Designing an antibody against the protease Prp

The starting design is an antibody Fv, a paired heavy and light variable domain, that rests against helices and a neighbouring strand of the ribosomal processing cysteine protease Prp from Eubacteriales. Every structure here is modelled, and every verdict on binding is a prediction drawn from those models rather than a measurement.

Target: MIKITVYKESGNYKGFTCEGHAGYAEEGYDIICAAVSALTVNAVNSIERFTGDSVTASSDEGLLRCSLNGSISGQTALLLDSMISGLQDIQETYGNEYIRLTFKEV

Starting design: VH: EVQLVESGGGLVQPGGSLRLSCAASGFLFGYSAMSWVRQAPGKGLEWVSLIGEDPSTTYYADSVKGRFTISRDNSKNTLYLQMNSLRAEDTAVYYCARVQPKGDGKVIKVWGQGTLVTVSS VL: DIQMTQSPSSLSASVGDRVTITCQASQDISDYLNWYQQKPGKAPKLLIYDATKLETGVPSRFSGSGSGTDFTFTISSLQPEDIATYYCQQTYSYPFTFGQGTKVEIK

Here is the predicted structure of the unmutated complex.
Amino acid sequence: MIKITVYKESGNYKGFTCEGHAGYAEEGYDIICAAVSALTVNAVNSIERFTGDSVTASSDEGLLRCSLNGSISGQTALLLDSMISGLQDIQETYGNEYIRLTFKEV
Amino acid sequence: EVQLVESGGGLVQPGGSLRLSCAASGFLFGYSAMSWVRQAPGKGLEWVSLIGEDPSTTYYADSVKGRFTISRDNSKNTLYLQMNSLRAEDTAVYYCARVQPKGDGKVIKVWGQGTLVTVSS
Amino acid sequence: DIQMTQSPSSLSASVGDRVTITCQASQDISDYLNWYQQKPGKAPKLLIYDATKLETGVPSRFSGSGSGTDFTFTISSLQPEDIATYYCQQTYSYPFTFGQGTKVEIK
Repeated sequence: MIKITVYKESGNYKGFTCEGHAGYAEEGYDIICAAVSALTVNAVNSIERFTGDSVTASSDEGLLRCSLNGSISGQTALLLDSMISGLQDIQETYGNEYIRLTFKEV
Repeated sequence: EVQLVESGGGLVQPGGSLRLSCAASGFLFGYSAMSWVRQAPGKGLEWVSLIGEDPSTTYYADSVKGRFTISRDNSKNTLYLQMNSLRAEDTAVYYCARVQPKGDGKVIKVWGQGTLVTVSS
Repeated sequence: DIQMTQSPSSLSASVGDRVTITCQASQDISDYLNWYQQKPGKAPKLLIYDATKLETGVPSRFSGSGSGTDFTFTISSLQPEDIATYYCQQTYSYPFTFGQGTKVEIK
């Protein structure tokens, strides 16, 4: 199961983590892991490429962490909304045994 | 924070070898192109090499081609520059640099502090 | 390789003066041009990308113009903290060559 936690403070995105494995298929053939990876990495890269907002990110041993440093633009919020929408679609398509999205107030 | 920290510089004789390392943190290293840029004392910036997200995608300045090898270990978030057959004109501060897409092109927003390589008898 | 030629190599100006640096590419590079500032003993800092766009947090007295082969970098009112060497860089094709630099000093 892939667990994605989205962190918010008073309705504003503060970051997210993505950890675990879907277990849908063998490594290298797991289309759920590939789809989640594409959505999450693209969101981080798009924030860095298209906005002026500060982001700190890391990826190590099945854990991706993204932290937004300070207040964020509407562009960053939209990119994260888009990522979350895609992840929710994957969760609806394949079920909670492979992927789970959670929101946490910080 | 996003950081690059170079190491491995020092004094070496002509014809010798050195390996530079660059430890990266605060960004998705495996999804970022990385570059080495050098600056001889009192001189301008010279682009040396770049490695893509795919480690087999490498580019070199003509002045170092065949003598220098850029590489990366994504499991250790580390960029390397193997420098062989060193010459006096290779004497420089070597910067590790993160190459990022920005707008239509590419930029370097993150630089290390540099490591000095001196090639002298 | 694309050669980048900066002019002048050095200049001296007074605080408040308008400073202009030019960069010429040996072929058309569209707007694939960056400007960097380097203060003594420090790594370069990105000021301008896409020839004309100001990087986040860079003071508005800095600007860039041009496209194709001829590019201009301007400091509208020189400040003491602007003492540095300035470099253009093309990112149209590998190798991503730099200009030779322009040293800016206060009179």

Numbering runs sequentially along each chain, without an antibody numbering scheme. In the heavy CDR-H1 loop, Gly26 and Phe27 hydrogen bond, backbone to backbone, with target Ala57 on the strand. Heavy Leu28 nestles against target Val41, Val44, Ala57, Ser58, Ser59 and Leu64, while heavy Tyr31 leans on target Val41.

The heavy CDR-H3 loop meets the end of a helix. Heavy Arg98 forms a salt bridge with target Glu48, and heavy Pro101 rests on target Arg49. Heavy Lys102 hydrogen bonds to the backbone of target Thr51, and the backbone of heavy Gly103 bonds to target Arg49. Each round applies swaps to the working design, the best so far.

Q: Heavy Gln100 grazes target Glu48, and light Thr56 grazes target Gly52. What do heavy Q100K and light T56S do?

A: The pair is predicted to be deleterious, and the starting design stays. No reliable pose emerges, so there are no new contacts to read. A lysine near a glutamate looks attractive, but proximity alone does not guarantee a salt bridge.

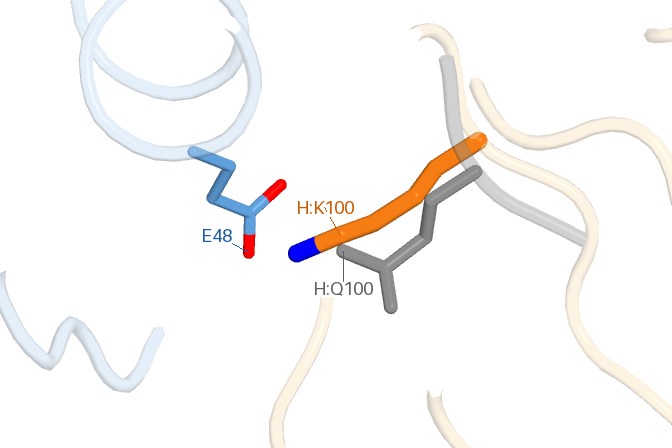
Heavy Q100K near target Glu48, with the old side chain gray, the new one orange and the target blue. Here and below, any dashes link polar atoms that lie close in one sampled model; the description keeps to bonds found in a majority of the models.

Q: Heavy Lys102 bonds to the backbone of target Thr51, and heavy Gly103 to target Arg49. How do heavy K102R and G103F fare?

A: They score above the starting design, and both enter the working design. Heavy Arg102 bonds to the backbones of both target Arg49 and Thr51. Heavy Phe103 keeps the bond to target Arg49, adds a backbone-to-backbone one, and lies against target Phe50. Meanwhile heavy Leu28 loses touch with target Ser59 and Leu64.

Arginine's branched tip can donate hydrogen bonds to several carbonyls, which suits a helix end, and phenylalanine offers a ring to an aromatic neighbour. Either or both may explain the gain.

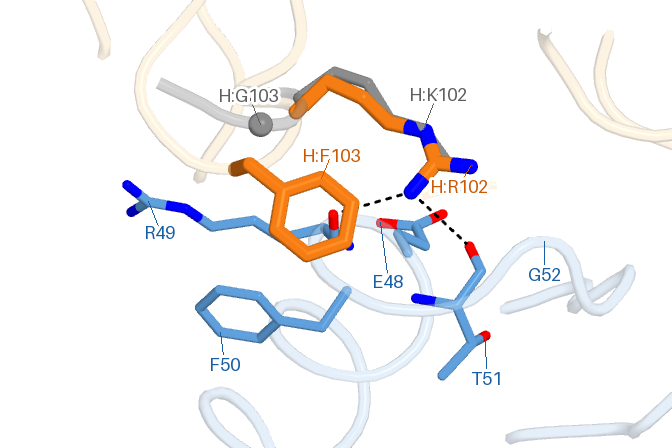
Heavy K102R and G103F beside target Arg49, Phe50 and Thr51.

Q: Heavy Phe27 bonds to target Ala57 through its backbone, and heavy Pro101 rests on target Arg49. What follows from heavy F27R and P101L?

A: The variant scores far below the working design and has no dependable pose. The phenylalanine ring may support CDR-H1 from within, and proline may stiffen CDR-H3, so either loop could lose its shape.

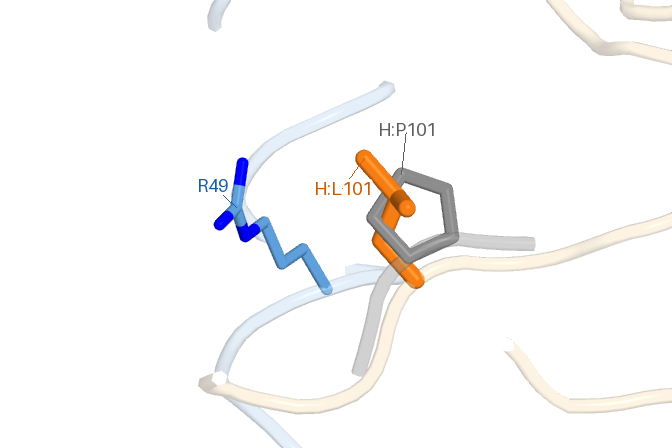
Heavy P101L near target Arg49, laid onto the earlier design's pose.

Q: Light Lys53 in CDR-L2 and light Pro95 in CDR-L3 make no lasting contact with the target. What about light K53S and P95I?

A: This pair is predicted to be beneficial, and both swaps are carried forward. Neither new residue holds a steady contact either, so the contacts do not explain the gain.

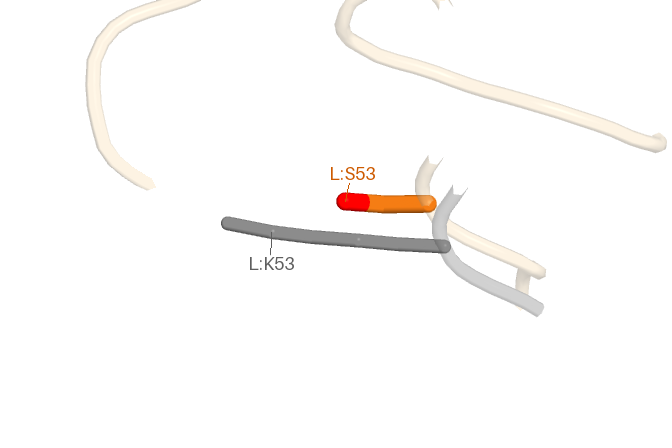
Light K53S, with no target residue close enough to draw.

Q: Heavy Gly26 and Phe27 both bond to the backbone of target Ala57. What happens with heavy G26K and F27Y?

A: The prediction is strongly deleterious, with no trustworthy pose. Glycine can adopt backbone angles that lysine finds costly, which may matter for pairing with the strand. Tyrosine's added hydroxyl could also contribute.

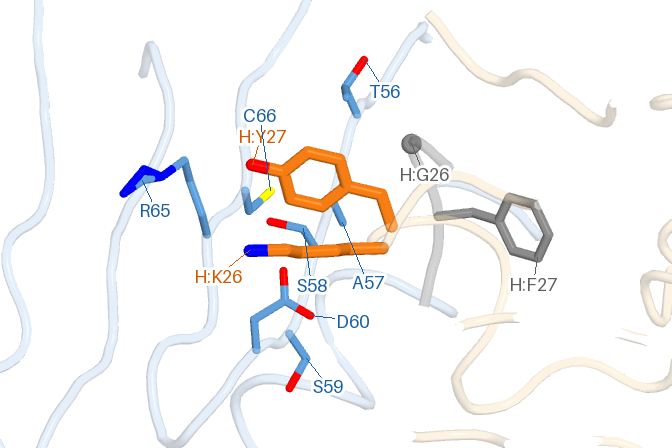
Heavy G26K and F27Y along target Thr56 to Asp60, laid onto the earlier design's pose.

Q: Heavy Arg102 bonds to the backbones of target Arg49 and Thr51, and light Thr56 now sits against target Gly52. Where do heavy R102V and light T56N lead?

A: Far below the working design. Light Asn56 gains a hydrogen bond to the backbone of target Gly52, but heavy Val102 only brushes target Arg49. Valine's side chain cannot donate hydrogen bonds, and that loss plausibly outweighs the new bond.

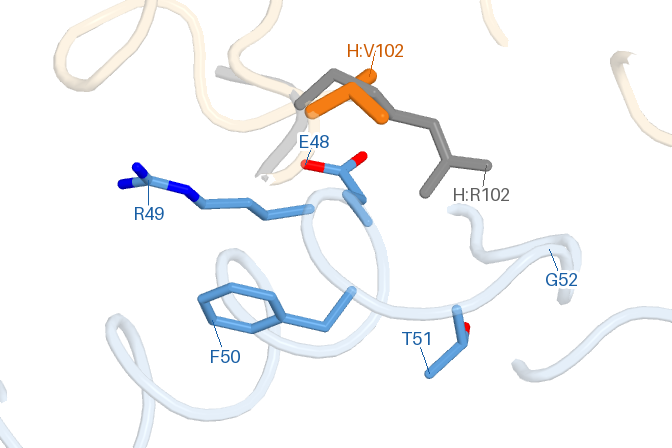
Heavy R102V beside target Arg49 and Thr51.

Q: Heavy Gly26 pairs with target Ala57, while heavy Asp104 skims target Arg49. How do heavy G26D and D104Y compare?

A: They are predicted to be highly deleterious, and the model finds no convincing pose. Aspartate, like lysine, may restrict the backbone at heavy 26, while tyrosine removes a negative charge near the target's arginine.

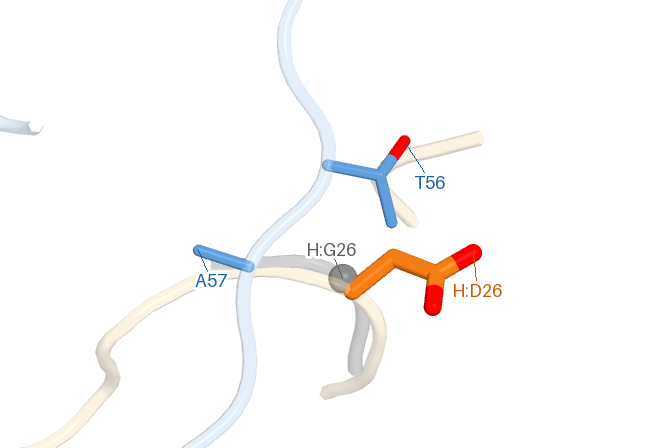
Heavy G26D near target Thr56 and Ala57, laid onto the earlier design's pose.

Q: Suppose heavy G26K, at the backbone bond to target Ala57, comes with heavy Q100R, where glutamine grazes target Glu48. What then?

A: The result scores far below the working design, without a reliable pose. Both this arginine and the earlier lysine at heavy 100 fare poorly, though the loss of glycine could suffice here.

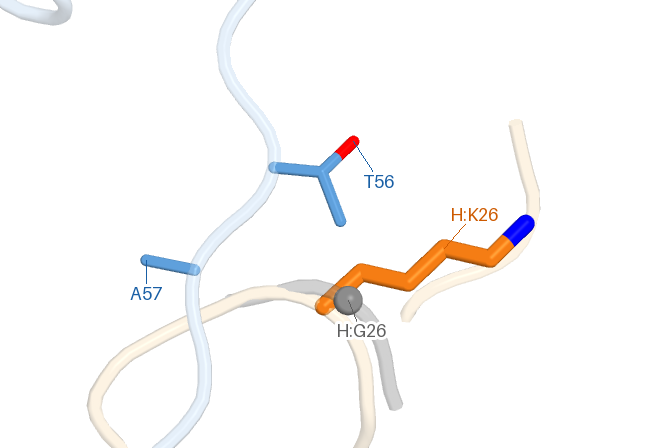
Heavy G26K near target Thr56 and Ala57.

Q: Heavy Phe27 bonds to target Ala57, and heavy Asp104 lies at the edge of target Arg49. What comes of heavy F27K with D104Y?

A: A large drop is predicted, and the pose is uncertain. A backbone bond needs no particular side chain in principle, but lysine may not position the loop as phenylalanine does. The tyrosine's share is unknown.

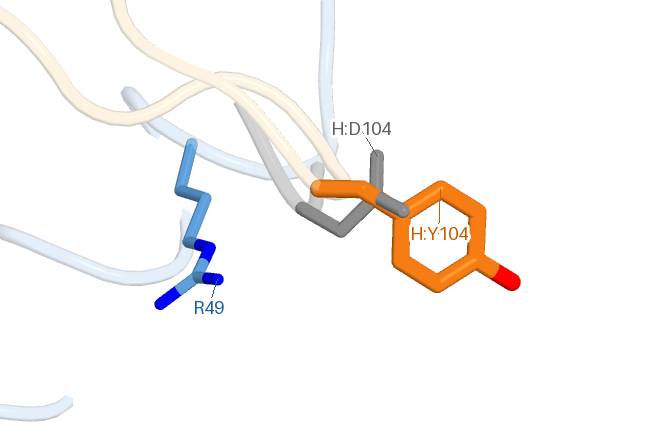
Heavy D104Y near target Arg49, laid onto the earlier design's pose.

Q: Heavy Arg98 pairs with target Glu48, and heavy Phe103 engages target Arg49 and Phe50. What is the effect of heavy R98H and F103V?

A: It is predicted to be strongly deleterious, leaving no credible pose. Histidine is shorter than arginine and mostly uncharged, so it probably cannot keep the salt bridge. Valine also offers target Phe50 less surface.

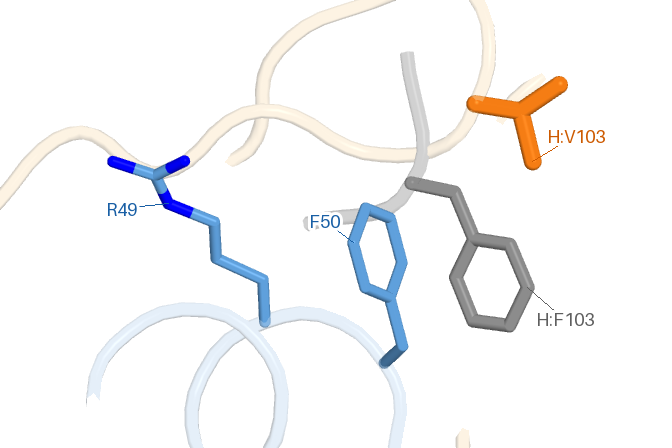
Heavy F103V beside target Arg49 and Phe50.

Q: Heavy Leu28 fits against target Val41, Val44, Ala57 and Ser58, and heavy Arg102 bonds to target Arg49 and Thr51. How do heavy L28Y and R102W do?

A: They score far below the working design, and no pose is dependable. Tyrosine may be too bulky for the leucine's patch, and tryptophan cannot reproduce arginine's array of donors.

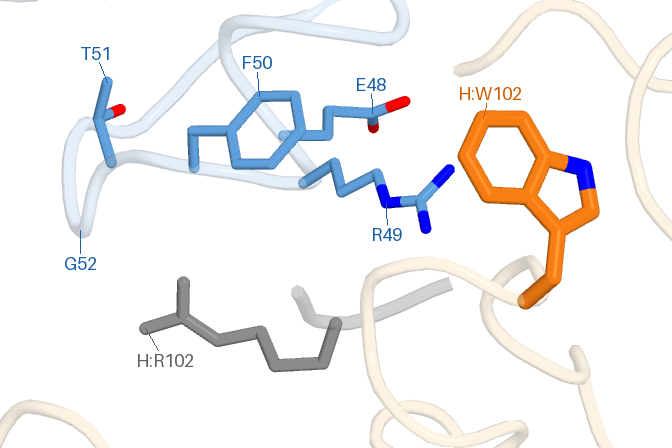
Heavy R102W near target Arg49 and Thr51, laid onto the earlier design's pose.

Q: Heavy Arg102 and Phe103 together hold target Arg49, Phe50 and Thr51. What if they undergo R102Q and F103P?

A: The swaps are predicted to be very deleterious. Heavy Gln102 merely skims target Arg49. Heavy Pro103 still touches target Phe50 but loses the bonds to target Arg49, probably in part because proline has no backbone NH to donate.

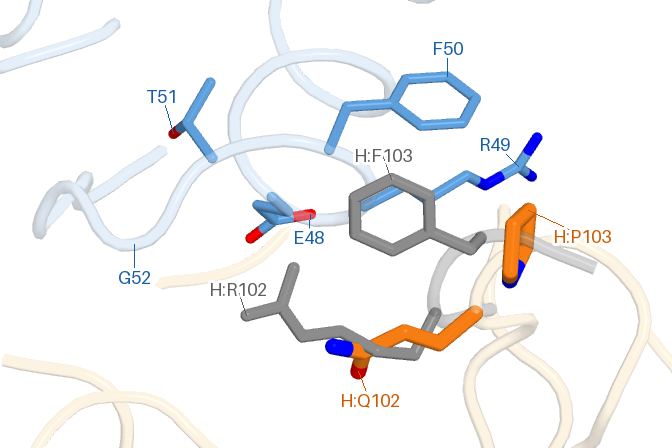
Heavy R102Q and F103P beside target Arg49, Phe50 and Thr51.

Q: Heavy Gly26 bonds to target Ala57, and heavy Arg98 bridges to target Glu48. How does heavy G26K combine with R98H?

A: The combination lands far below the working design, with no firm pose. An anchor in each loop may be disturbed, although neither swap is tested alone.

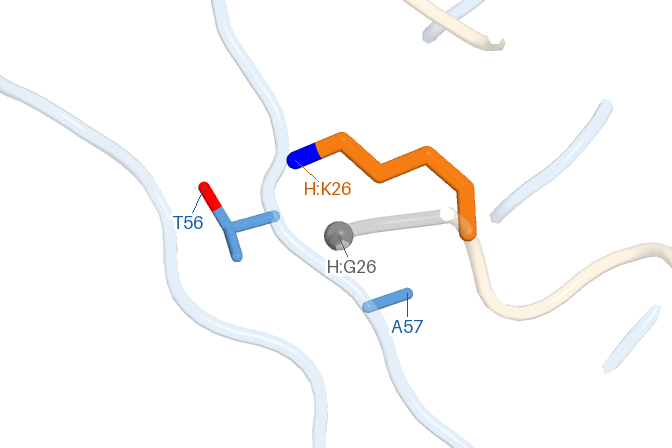
Heavy G26K next to target Thr56 and Ala57.

Q: Heavy R102K and F103G restore the starting residues where arginine and phenylalanine meet target Arg49, Phe50 and Thr51. What does that do with the light chain swaps in place?

A: It scores far below the working design. Heavy Lys102 bonds only to target Thr51, and heavy Gly103 keeps a bond to target Arg49 but nothing with Phe50. The reversal supports the value of the pair without separating its members.

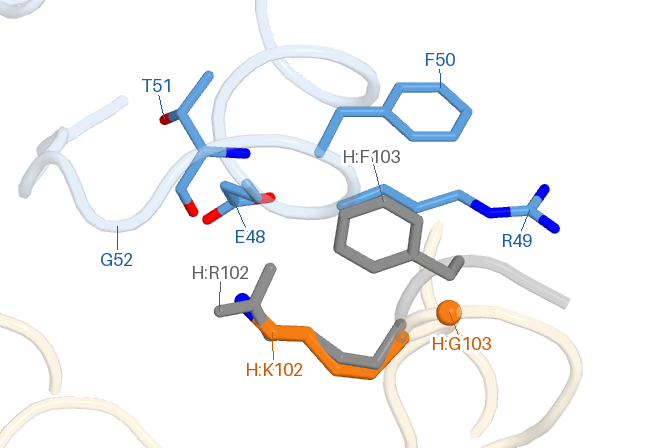
Heavy R102K and F103G beside target Arg49, Phe50 and Thr51.

Q: At those same contacts with target Arg49, Phe50 and Thr51, how do heavy R102H and F103S behave?

A: They are predicted to be strongly deleterious. Heavy His102 only brushes target Glu48 and Arg49, and heavy Ser103 retains a backbone bond to target Arg49 but misses Phe50. Light Thr56 also slips off target Gly52. Polarity seems insufficient without reach and nonpolar surface.

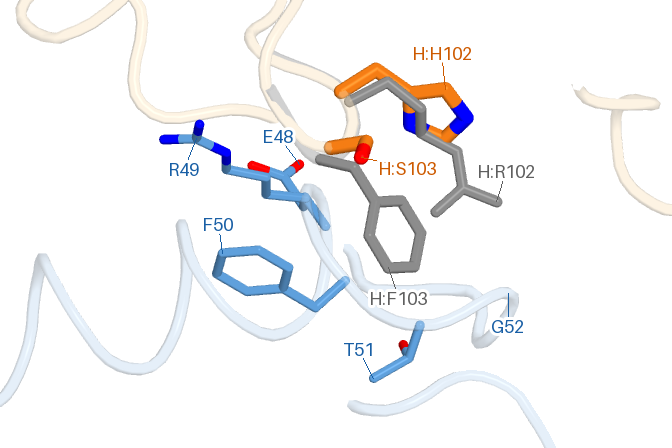
Heavy R102H and F103S beside target Glu48, Arg49 and Phe50.

Q: Heavy Tyr31 leans on target Val41, and heavy Arg102 bonds to target Arg49 and Thr51. What do heavy Y31K and R102L bring?

A: A steep predicted decline, and no reliable pose. Lysine brings charge to a nonpolar contact while leucine removes donors from a polar one, so both may be mismatched.

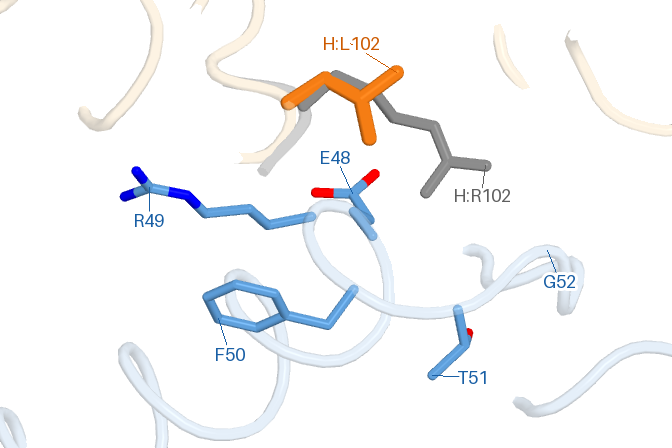
Heavy R102L near target Arg49 and Thr51, laid onto the earlier design's pose.

Q: Heavy Phe27 bonds to target Ala57, and heavy Tyr31 covers target Val41. How do heavy F27I and Y31D turn out?

A: They score far below the working design, with the pose unresolved. Isoleucine may not fill the ring's place, and aspartate is a poor partner for valine.

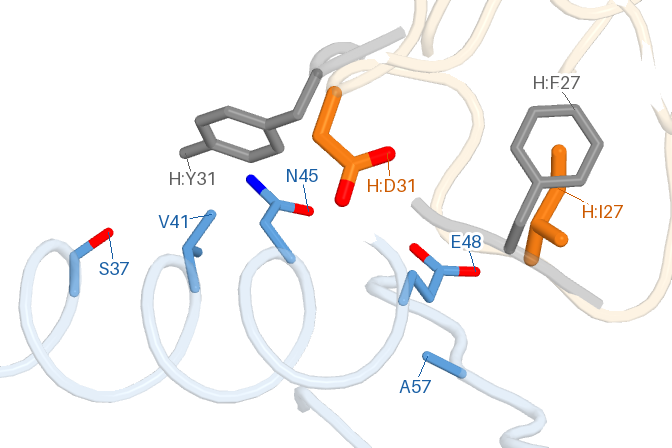
Heavy F27I and Y31D near target Val41 and Ala57, laid onto the earlier design's pose.

The best design overall carries heavy K102R and G103F with light K53S and P95I. It scores far above the start, and its predicted interface is moderately confident.

Final design: VH: EVQLVESGGGLVQPGGSLRLSCAASGFLFGYSAMSWVRQAPGKGLEWVSLIGEDPSTTYYADSVKGRFTISRDNSKNTLYLQMNSLRAEDTAVYYCARVQPRFDGKVIKVWGQGTLVTVSS VL: DIQMTQSPSSLSASVGDRVTITCQASQDISDYLNWYQQKPGKAPKLLIYDATSLETGVPSRFSGSGSGTDFTFTISSLQPEDIATYYCQQTYSYIFTFGQGTKVEIK

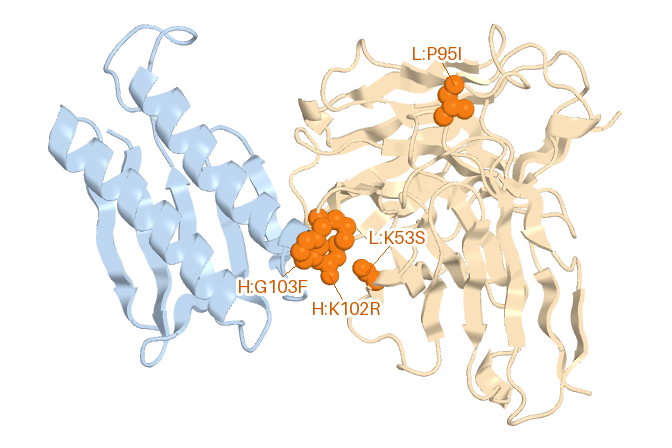
The final complex, with the target pale blue, the binder pale orange and side chains that differ from the start as orange spheres.

Because the swaps come in pairs, preferences at single positions remain inferences. Along the target's strand, the predictions favor heavy Gly26 and Phe27 pairing with the backbone of target Ala57, with nonpolar heavy Leu28 and aromatic heavy Tyr31 covering the patch around target Val41. At the helix end they favor a long positive side chain, heavy Arg98, for target Glu48, and heavy Pro101 against target Arg49. They also favor heavy Arg102 donating to the backbones of target Arg49 and Thr51, and an aromatic heavy Phe103 against target Phe50. Light Thr56 rests on target Gly52, while light Ser53 and Ile95 are favored together for reasons the contacts do not reveal.

The predictions argue against charge at heavy 26, 27 or 31, extra bulk at heavy 28, added positive charge at heavy 100, and tyrosine at heavy 104. They likewise discourage giving up either arginine at heavy 98 and 102, or the ring at heavy 103.